Designing a minibinder against a Streptomyces DUF1048 protein

The binder covers a mostly helical surface of its target, a DUF1048 domain-containing protein from Streptomyces, where aromatic and aliphatic side chains lie among charged ones.

Target sequence: MSIQDIIEGKRQWRAHVARVKALPPDYRIVYKEMQKYLFKVGPVDLLDGPLLPGIVDFFDEGVASGKGVLELIGTDVAAFCDDLIKDSPTYADIYQESISGKPGTAEK

Starting binder, 94 residues: NHLLDSDDESEYSDEELLQLRFKRAIYELNAALDDDDDDDGSDERIRRAIEELARVVRQMPPDEMREVVEAMRSVDFFENADFWQRFLAALYGN

Modelled complex:
Amino acid sequence: MSIQDIIEGKRQWRAHVARVKALPPDYRIVYKEMQKYLFKVGPVDLLDGPLLPGIVDFFDEGVASGKGVLELIGTDVAAFCDDLIKDSPTYADIYQESISGKPGTAEK
Amino acid sequence: NHLLDSDDESEYSDEELLQLRFKRAIYELNAALDDDDDDDGSDERIRRAIEELARVVRQMPPDEMREVVEAMRSVDFFENADFWQRFLAALYGN
């Protein structure tokens, strides 16, 4: 971990927030709900991977197509998020595997 | 490497786990700082994120801890002097 990694990460986060604020109001509200949900679930690739930028890219396409946000993703925001991350490990999963995965509890 | 498959249960060293905790703590702090949804608990969410980040950073070697503090200062990470001072107090005061 380096000083440059922290600085670049914060710059990228600020740019991402600006993209979200540029969305139409109905899209922004749903995006904030999705981000809150995803941070709670905690997939490991949340900021380092394409998930959050990909959501904004998808929303931009919906806006360009003239769709309302619920027409684009449906009315169950959590179900949509669960589908997006169904194959993604979470921080809790990885931590549990590291502390429970090799014990002398594997019987001899 | 088979990071999440079950072929090797010791895929993450203690150092790698600490870096994952650091990354998660940074995510939570960024989200808390930018949360304009105005809930009553916004400052409390930020306070908890600060304490968790400090807990992780205290486990780093002293020179690495100094580098983290310098980097966060240089970008004005908190954009708030009270939150910055709370982080420093959590890091060095206990």

All structures and binding effects here are inferred by computation, not measured. Each trial alters the working design, meaning the best binder so far, and all changes are in the binder.

1. What follows from E9Q, Y12F and K23M? Prediction: The design ranks far worse. Originally, binder Glu9 and Tyr12 touch target Lys102 and Ile94, respectively, and binder Lys23 forms a salt bridge with target Asp48. Methionine cannot supply that charge, but the variant has no reliable modelled placement, so the cause is uncertain.

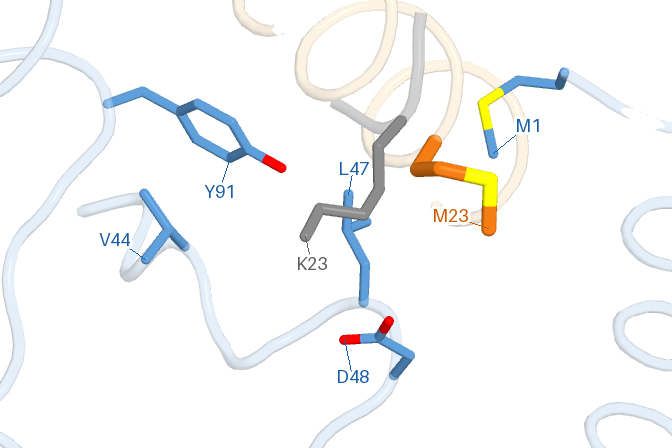
K23M near target Met1, Leu47 and Asp48, with the old side chain gray, the new one orange and target residues blue. In every panel, a dashed line is a polar contact in that particular model; a bond that most other predictions lack is treated as absent in the text.

2. How do E28N and D34E fare in helix 2? Prediction: Modelled affinity is lower. Position 28 only grazes target Phe39 either way. Glu34 stays against target Trp13 and Val17 but lacks aspartate's hydrogen bond to Trp13, and the binder shifts. The longer side chain may misplace its carboxylate.

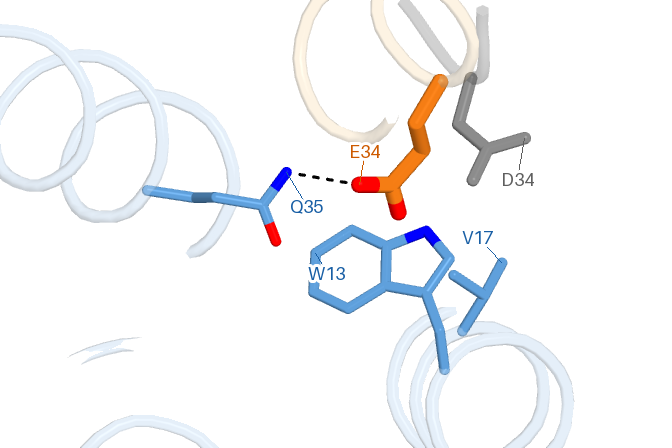
D34E beside target Trp13, Val17 and Gln35.

3. What happens with E9Q and L20Y? Prediction: The pair ranks far worse. Binder Leu20, in helix 2, originally rests on target Tyr91, but the variant cannot be placed with confidence. Sharing E9Q with trial 1 makes that change a suspect, though neither trial isolates it.

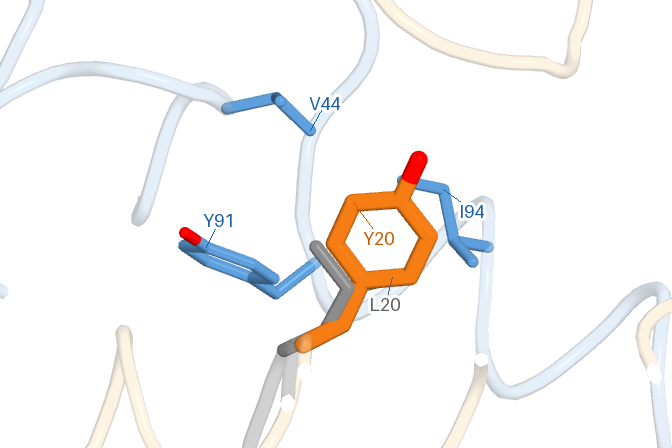
L20Y near target Val44, Tyr91 and Ile94.

4. What do S6A, Y27L and D63E do? Prediction: The binder is expected to bind more tightly and becomes the working design. In helix 2, Leu27 keeps tyrosine's contacts with target Phe39, Leu46 and Leu47 and adds Trp13. A smaller, wholly nonpolar side chain plausibly fits this hydrophobic patch better. Positions 6 and 63 make no lasting target contact, although they may contribute indirectly.

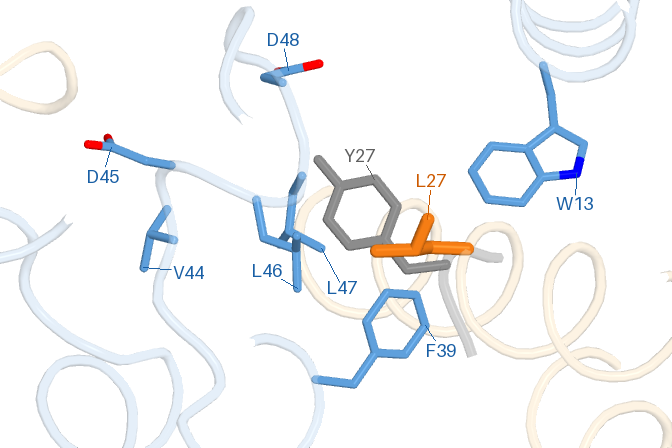
Y27L among target Trp13, Phe39, Leu46 and Leu47.

5. How does the interface respond to R21D, L33Y and F77L? Prediction: The modelled interface deteriorates sharply. Binder Asp21 gains a hydrogen bond to target Tyr91, while position 33 loses a faint contact with target Lys10. In the binder's loop, Phe77 lies against that lysine and hydrogen-bonds to it through the backbone; Leu77 does neither. Backbone bonds from binder Val75 and Asp76 to target Arg14 also vanish, suggesting that the ring helps position the loop.

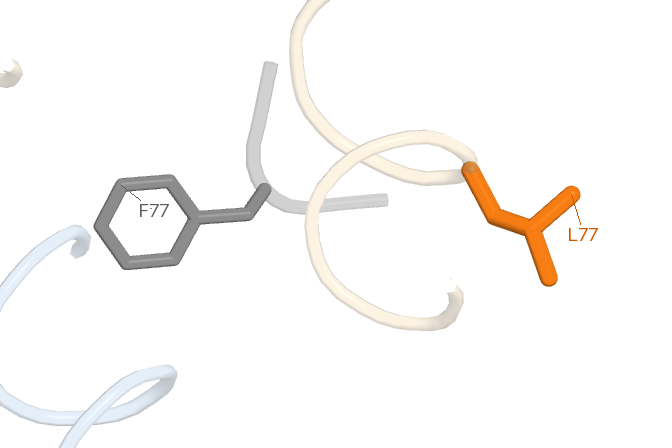
F77L, with the old binder overlaid on the new pose and no target residue near enough to draw.

6. Where do N1S, H2N and F83Y leave the design? Prediction: It ranks better, and all three changes carry forward. These positions, at the amino terminus and in helix 5, have no persistent target contact before or after, so contacts do not explain the gain.

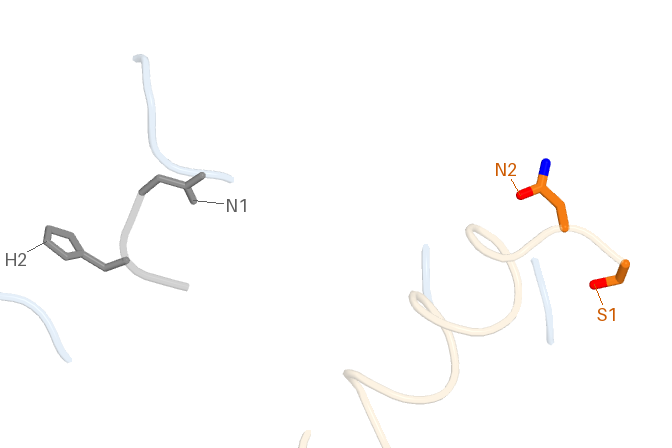
N1S and H2N, with the old binder overlaid on the new pose and no target residue near enough to draw.

7. What comes of Y12L, L20M and D37Y? Prediction: Computed affinity is lower. Binder residue 12 now only brushes target Ile94, and residue 20 trades target Leu47 and Ile94 for Tyr91. Replacing Asp37 in a binder loop removes a salt bridge to target Lys32, leaving a glancing contact with target Lys36. Lost packing and lost charge pairing could both matter.

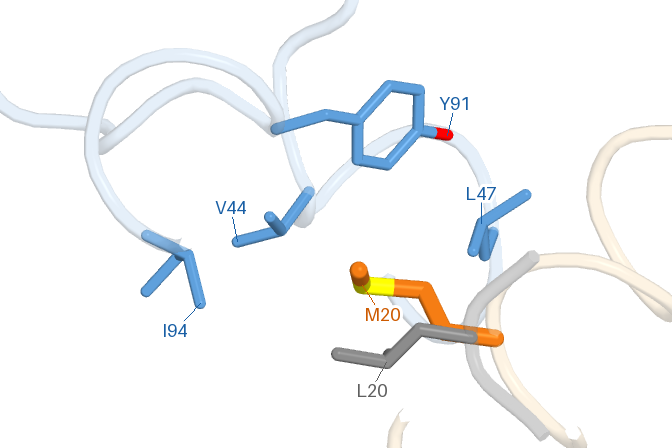
L20M near target Leu47, Tyr91 and Ile94.

8. What is the effect of D7A and A31I? Prediction: The modelled interface improves, giving a new working design. In helix 2, Ala31 reaches only target Phe39, whereas isoleucine also reaches Trp13 and Gln35, probably filling spare space. The binder shifts: its Arg24 meets target Phe39, its Ile26 meets target Leu47, and its Leu20 gains a backbone hydrogen bond to target Tyr91. Position 7 has no steady contact, making A31I the likelier, though unproven, contributor.

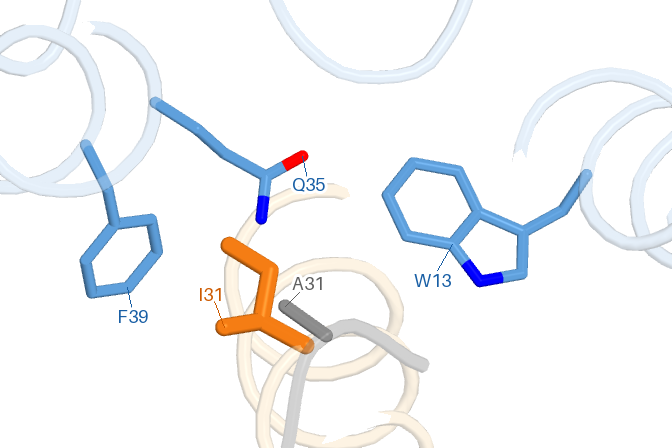
A31I beside target Trp13, Gln35 and Phe39.

9. How do F22M, I26V and L33H fare in helix 2? Prediction: The variant is expected to bind much more weakly. Binder Phe22 spans target Met1 and Ile6, but methionine reaches only Met1. Val26 retains target Leu47, and His33 makes no regular contact. Despite new contacts elsewhere, binder Ile31 loses target Trp13 and binder Val75 loses target Ile7, suggesting looser hydrophobic packing.

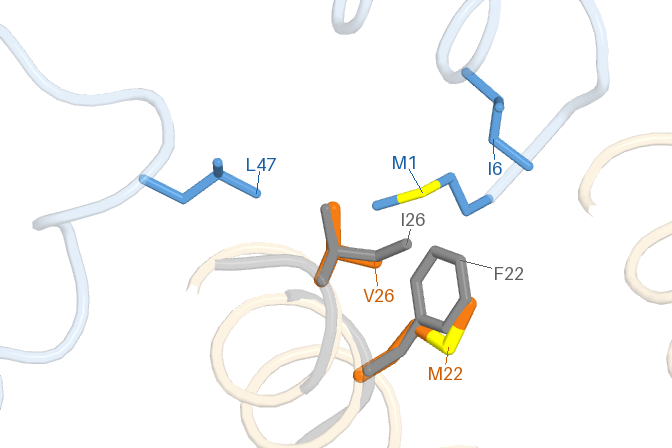
F22M and I26V near target Met1, Ile6 and Leu47.

10. What follows from A7E, A71F and E79M? Prediction: The design ranks far worse. Position 7 stays out of the interface. In helix 4, Ala71 fits against target Ile3 and Ile6; phenylalanine meets Ile7 instead and the binder moves, perhaps to accommodate the ring. Binder Met79 touches target Arg14 but cannot preserve glutamate's salt bridge. A new bridge from binder Asp36 to target Lys21 apparently does not compensate.

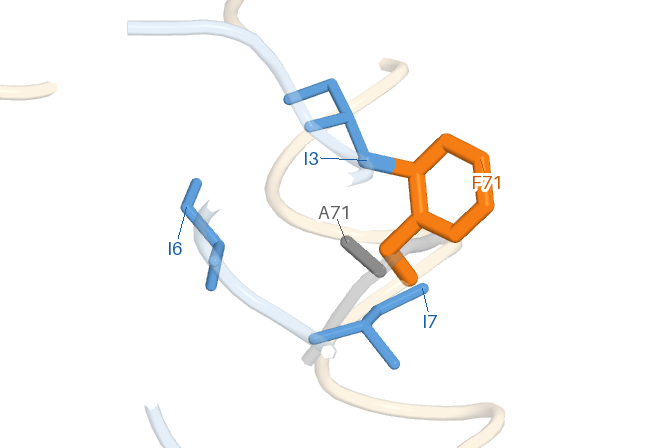
A71F beside target Ile3, Ile6 and Ile7.

11. What do K23H, R24E and L33M do? Prediction: Modelled affinity is much lower. Binder His23 keeps target Met1 but loses Leu47 and the Asp48 salt bridge, consistent with a shorter, mostly neutral side chain. Binder Glu24 gives up target Phe39 while gaining a hydrogen bond to Tyr95. Position 33 remains marginal, so losing the long, positive side chains is the more plausible cause.

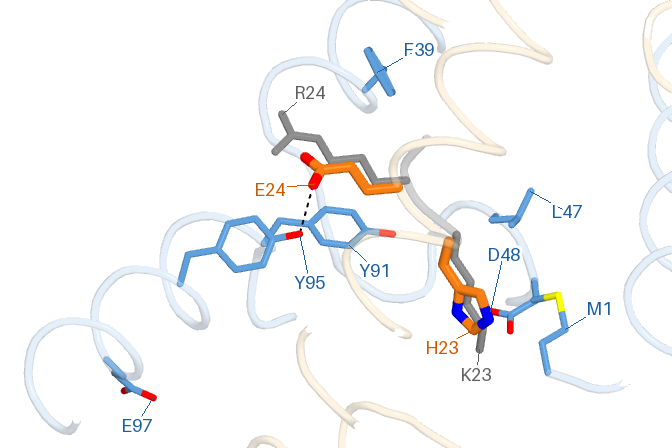
K23H and R24E among target Met1, Phe39, Asp48, Tyr91 and Tyr95.

12. What happens with E28R, D34Y and V75A? Prediction: The combination ranks worse. Position 28 keeps its contact with target Phe39. In the working design, Asp34 now forms salt bridges with target Lys21 and Lys32; tyrosine offers only packing against target Trp13 and Val17. Shortening binder Val75 also removes its contact with target Lys10. Either loss could be responsible.

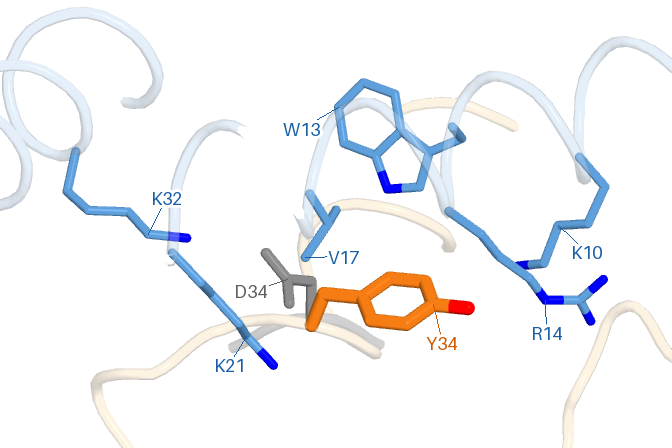
D34Y near target Trp13, Val17, Lys21 and Lys32.

13. Where do I26M, I46V and D76G leave the design? Prediction: It is expected to bind more weakly. Binder residue 26 switches from target Leu47 to Ile6, the pose moves, and binder Leu20 loses its backbone bond to target Tyr91. Gly76 preserves the backbone bond to target Arg14, and position 46 lies outside the interface. Altered packing or a more flexible loop may be the cost.

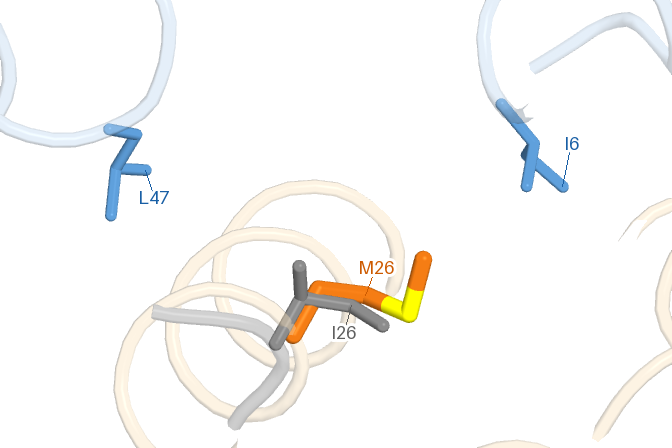
I26M near target Ile6 and Leu47.

14. How does the interface respond to F22I, L33R and F77A? Prediction: The modelled interface deteriorates greatly. None of the new side chains holds a target contact. Binder Phe22's packing against target Met1 and Ile6 disappears, as does binder Phe77's hold on target Lys10. The binder shifts, and its Asn30 loses a hydrogen bond to that lysine. Together with trials 5 and 9, this suggests that both rings help seat the binder.

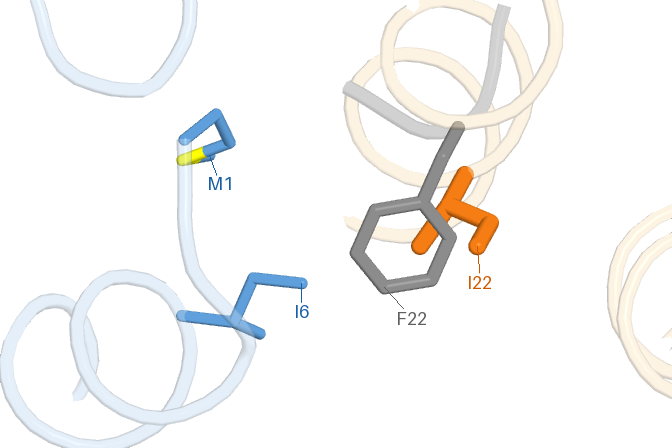
F22I beside target Met1 and Ile6.

15. What comes of L20M, D34E and D76L? Prediction: Computed affinity is far lower. Binder Met20 touches target Ile94 but lacks the backbone bond to Tyr91. Binder Glu34 pairs with target Lys21 but no longer Lys32. Leu76 settles against target Lys10 in a shifted pose, and binder residues 75 to 77 lose their backbone bonds to target Arg14 and Lys10. A hydrophobic residue here may rearrange the loop.

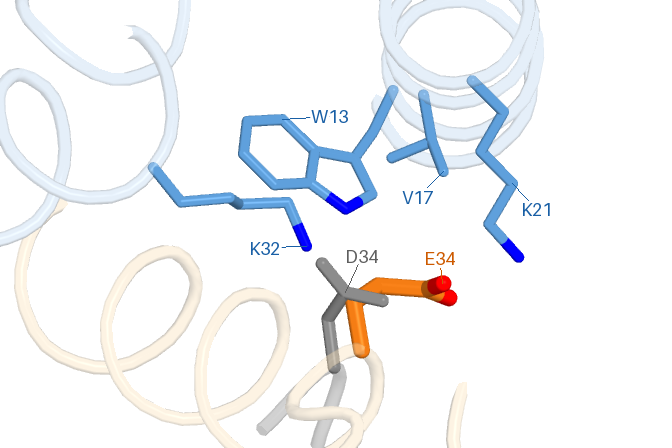
D34E among target Trp13, Val17, Lys21 and Lys32.

16. What is the effect of L20M and E64K? Prediction: The ranking is about the same, and the working design stays. Met20 again exchanges the bond to target Tyr91 for contact with Ile94. Binder Lys64 gains a hydrogen bond to the backbone of target Met1 as binder Gln19 loses its own. These trades may balance, hinting that L20M is not the main problem in trials 7 and 15.

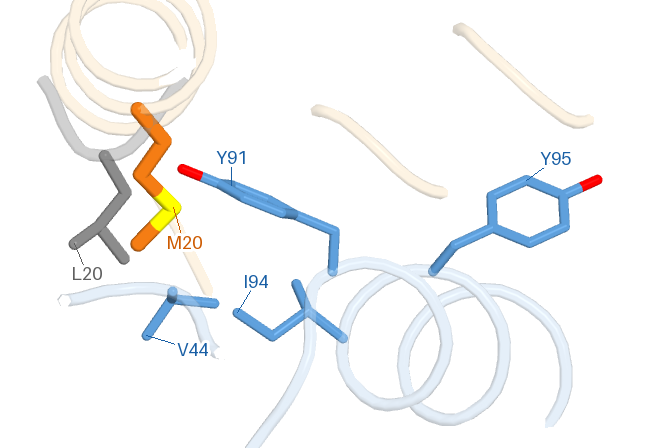
L20M beside target Val44, Tyr91, Ile94 and Tyr95.

17. How do S10V and L20F fare? Prediction: Modelled affinity is essentially unchanged, and neither change is kept. Binder Phe20 lies against target Val44, Tyr91 and Ile94 but lacks the backbone bond. Binder Val10 grazes target Glu97, which is now also close to the binder's like-charged Asp8. The lost bond and repulsion may offset the added packing.

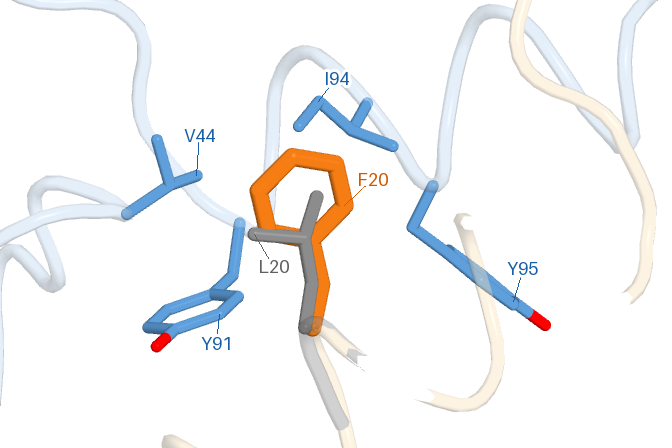
L20F beside target Val44, Tyr91, Ile94 and Tyr95.

The best design comes from trial 8 and ranks far better than the start, with a confidently predicted interface. It carries N1S, H2N, S6A, D7A, Y27L, A31I, D63E and F83Y.

Final sequence: SNLLDAADESEYSDEELLQLRFKRAILELNIALDDDDDDDGSDERIRRAIEELARVVRQMPPEEMREVVEAMRSVDFFENADYWQRFLAALYGN

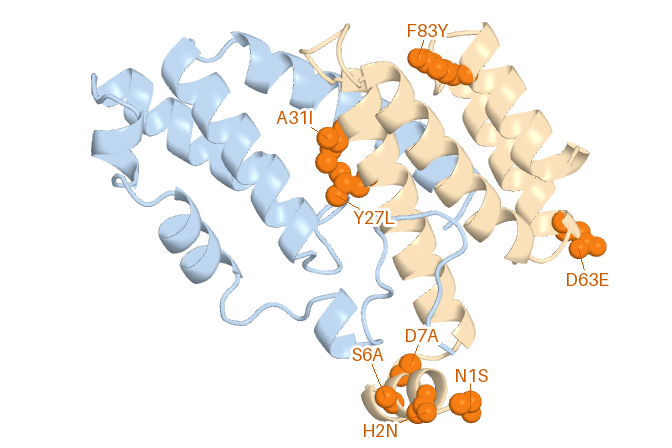
The final complex, with the target pale blue, the binder pale orange and side chains that differ from the start as orange spheres.

The predictions favor aliphatic side chains in the middle of binder helix 2: Leu27 and Ile31 against target Trp13 and Phe39, and Ile26 against target Leu47. Around them, they favor binder Lys23 opposite target Asp48, Arg24 along target Phe39 and Tyr91, Asn30 bonded to target Lys10, and a short, acidic Asp34 by target Lys21 and Lys32. The target's amino-terminal stretch appears to suit the binder's aromatic Phe22, small Ala71 and branched Val75, while the binder loop bearing Asp76, Phe77 and Glu79 engages target Lys10 and Arg14. Binder position 20 seems to tolerate leucine, methionine or phenylalanine.

Because the changes come in groups, individual preferences remain inferences. With that caution, the predictions argue against removing the binder's rings at 22 and 77, adding bulk at 71, breaking its salt bridges, or disturbing the backbone hydrogen bonds at 75 to 77.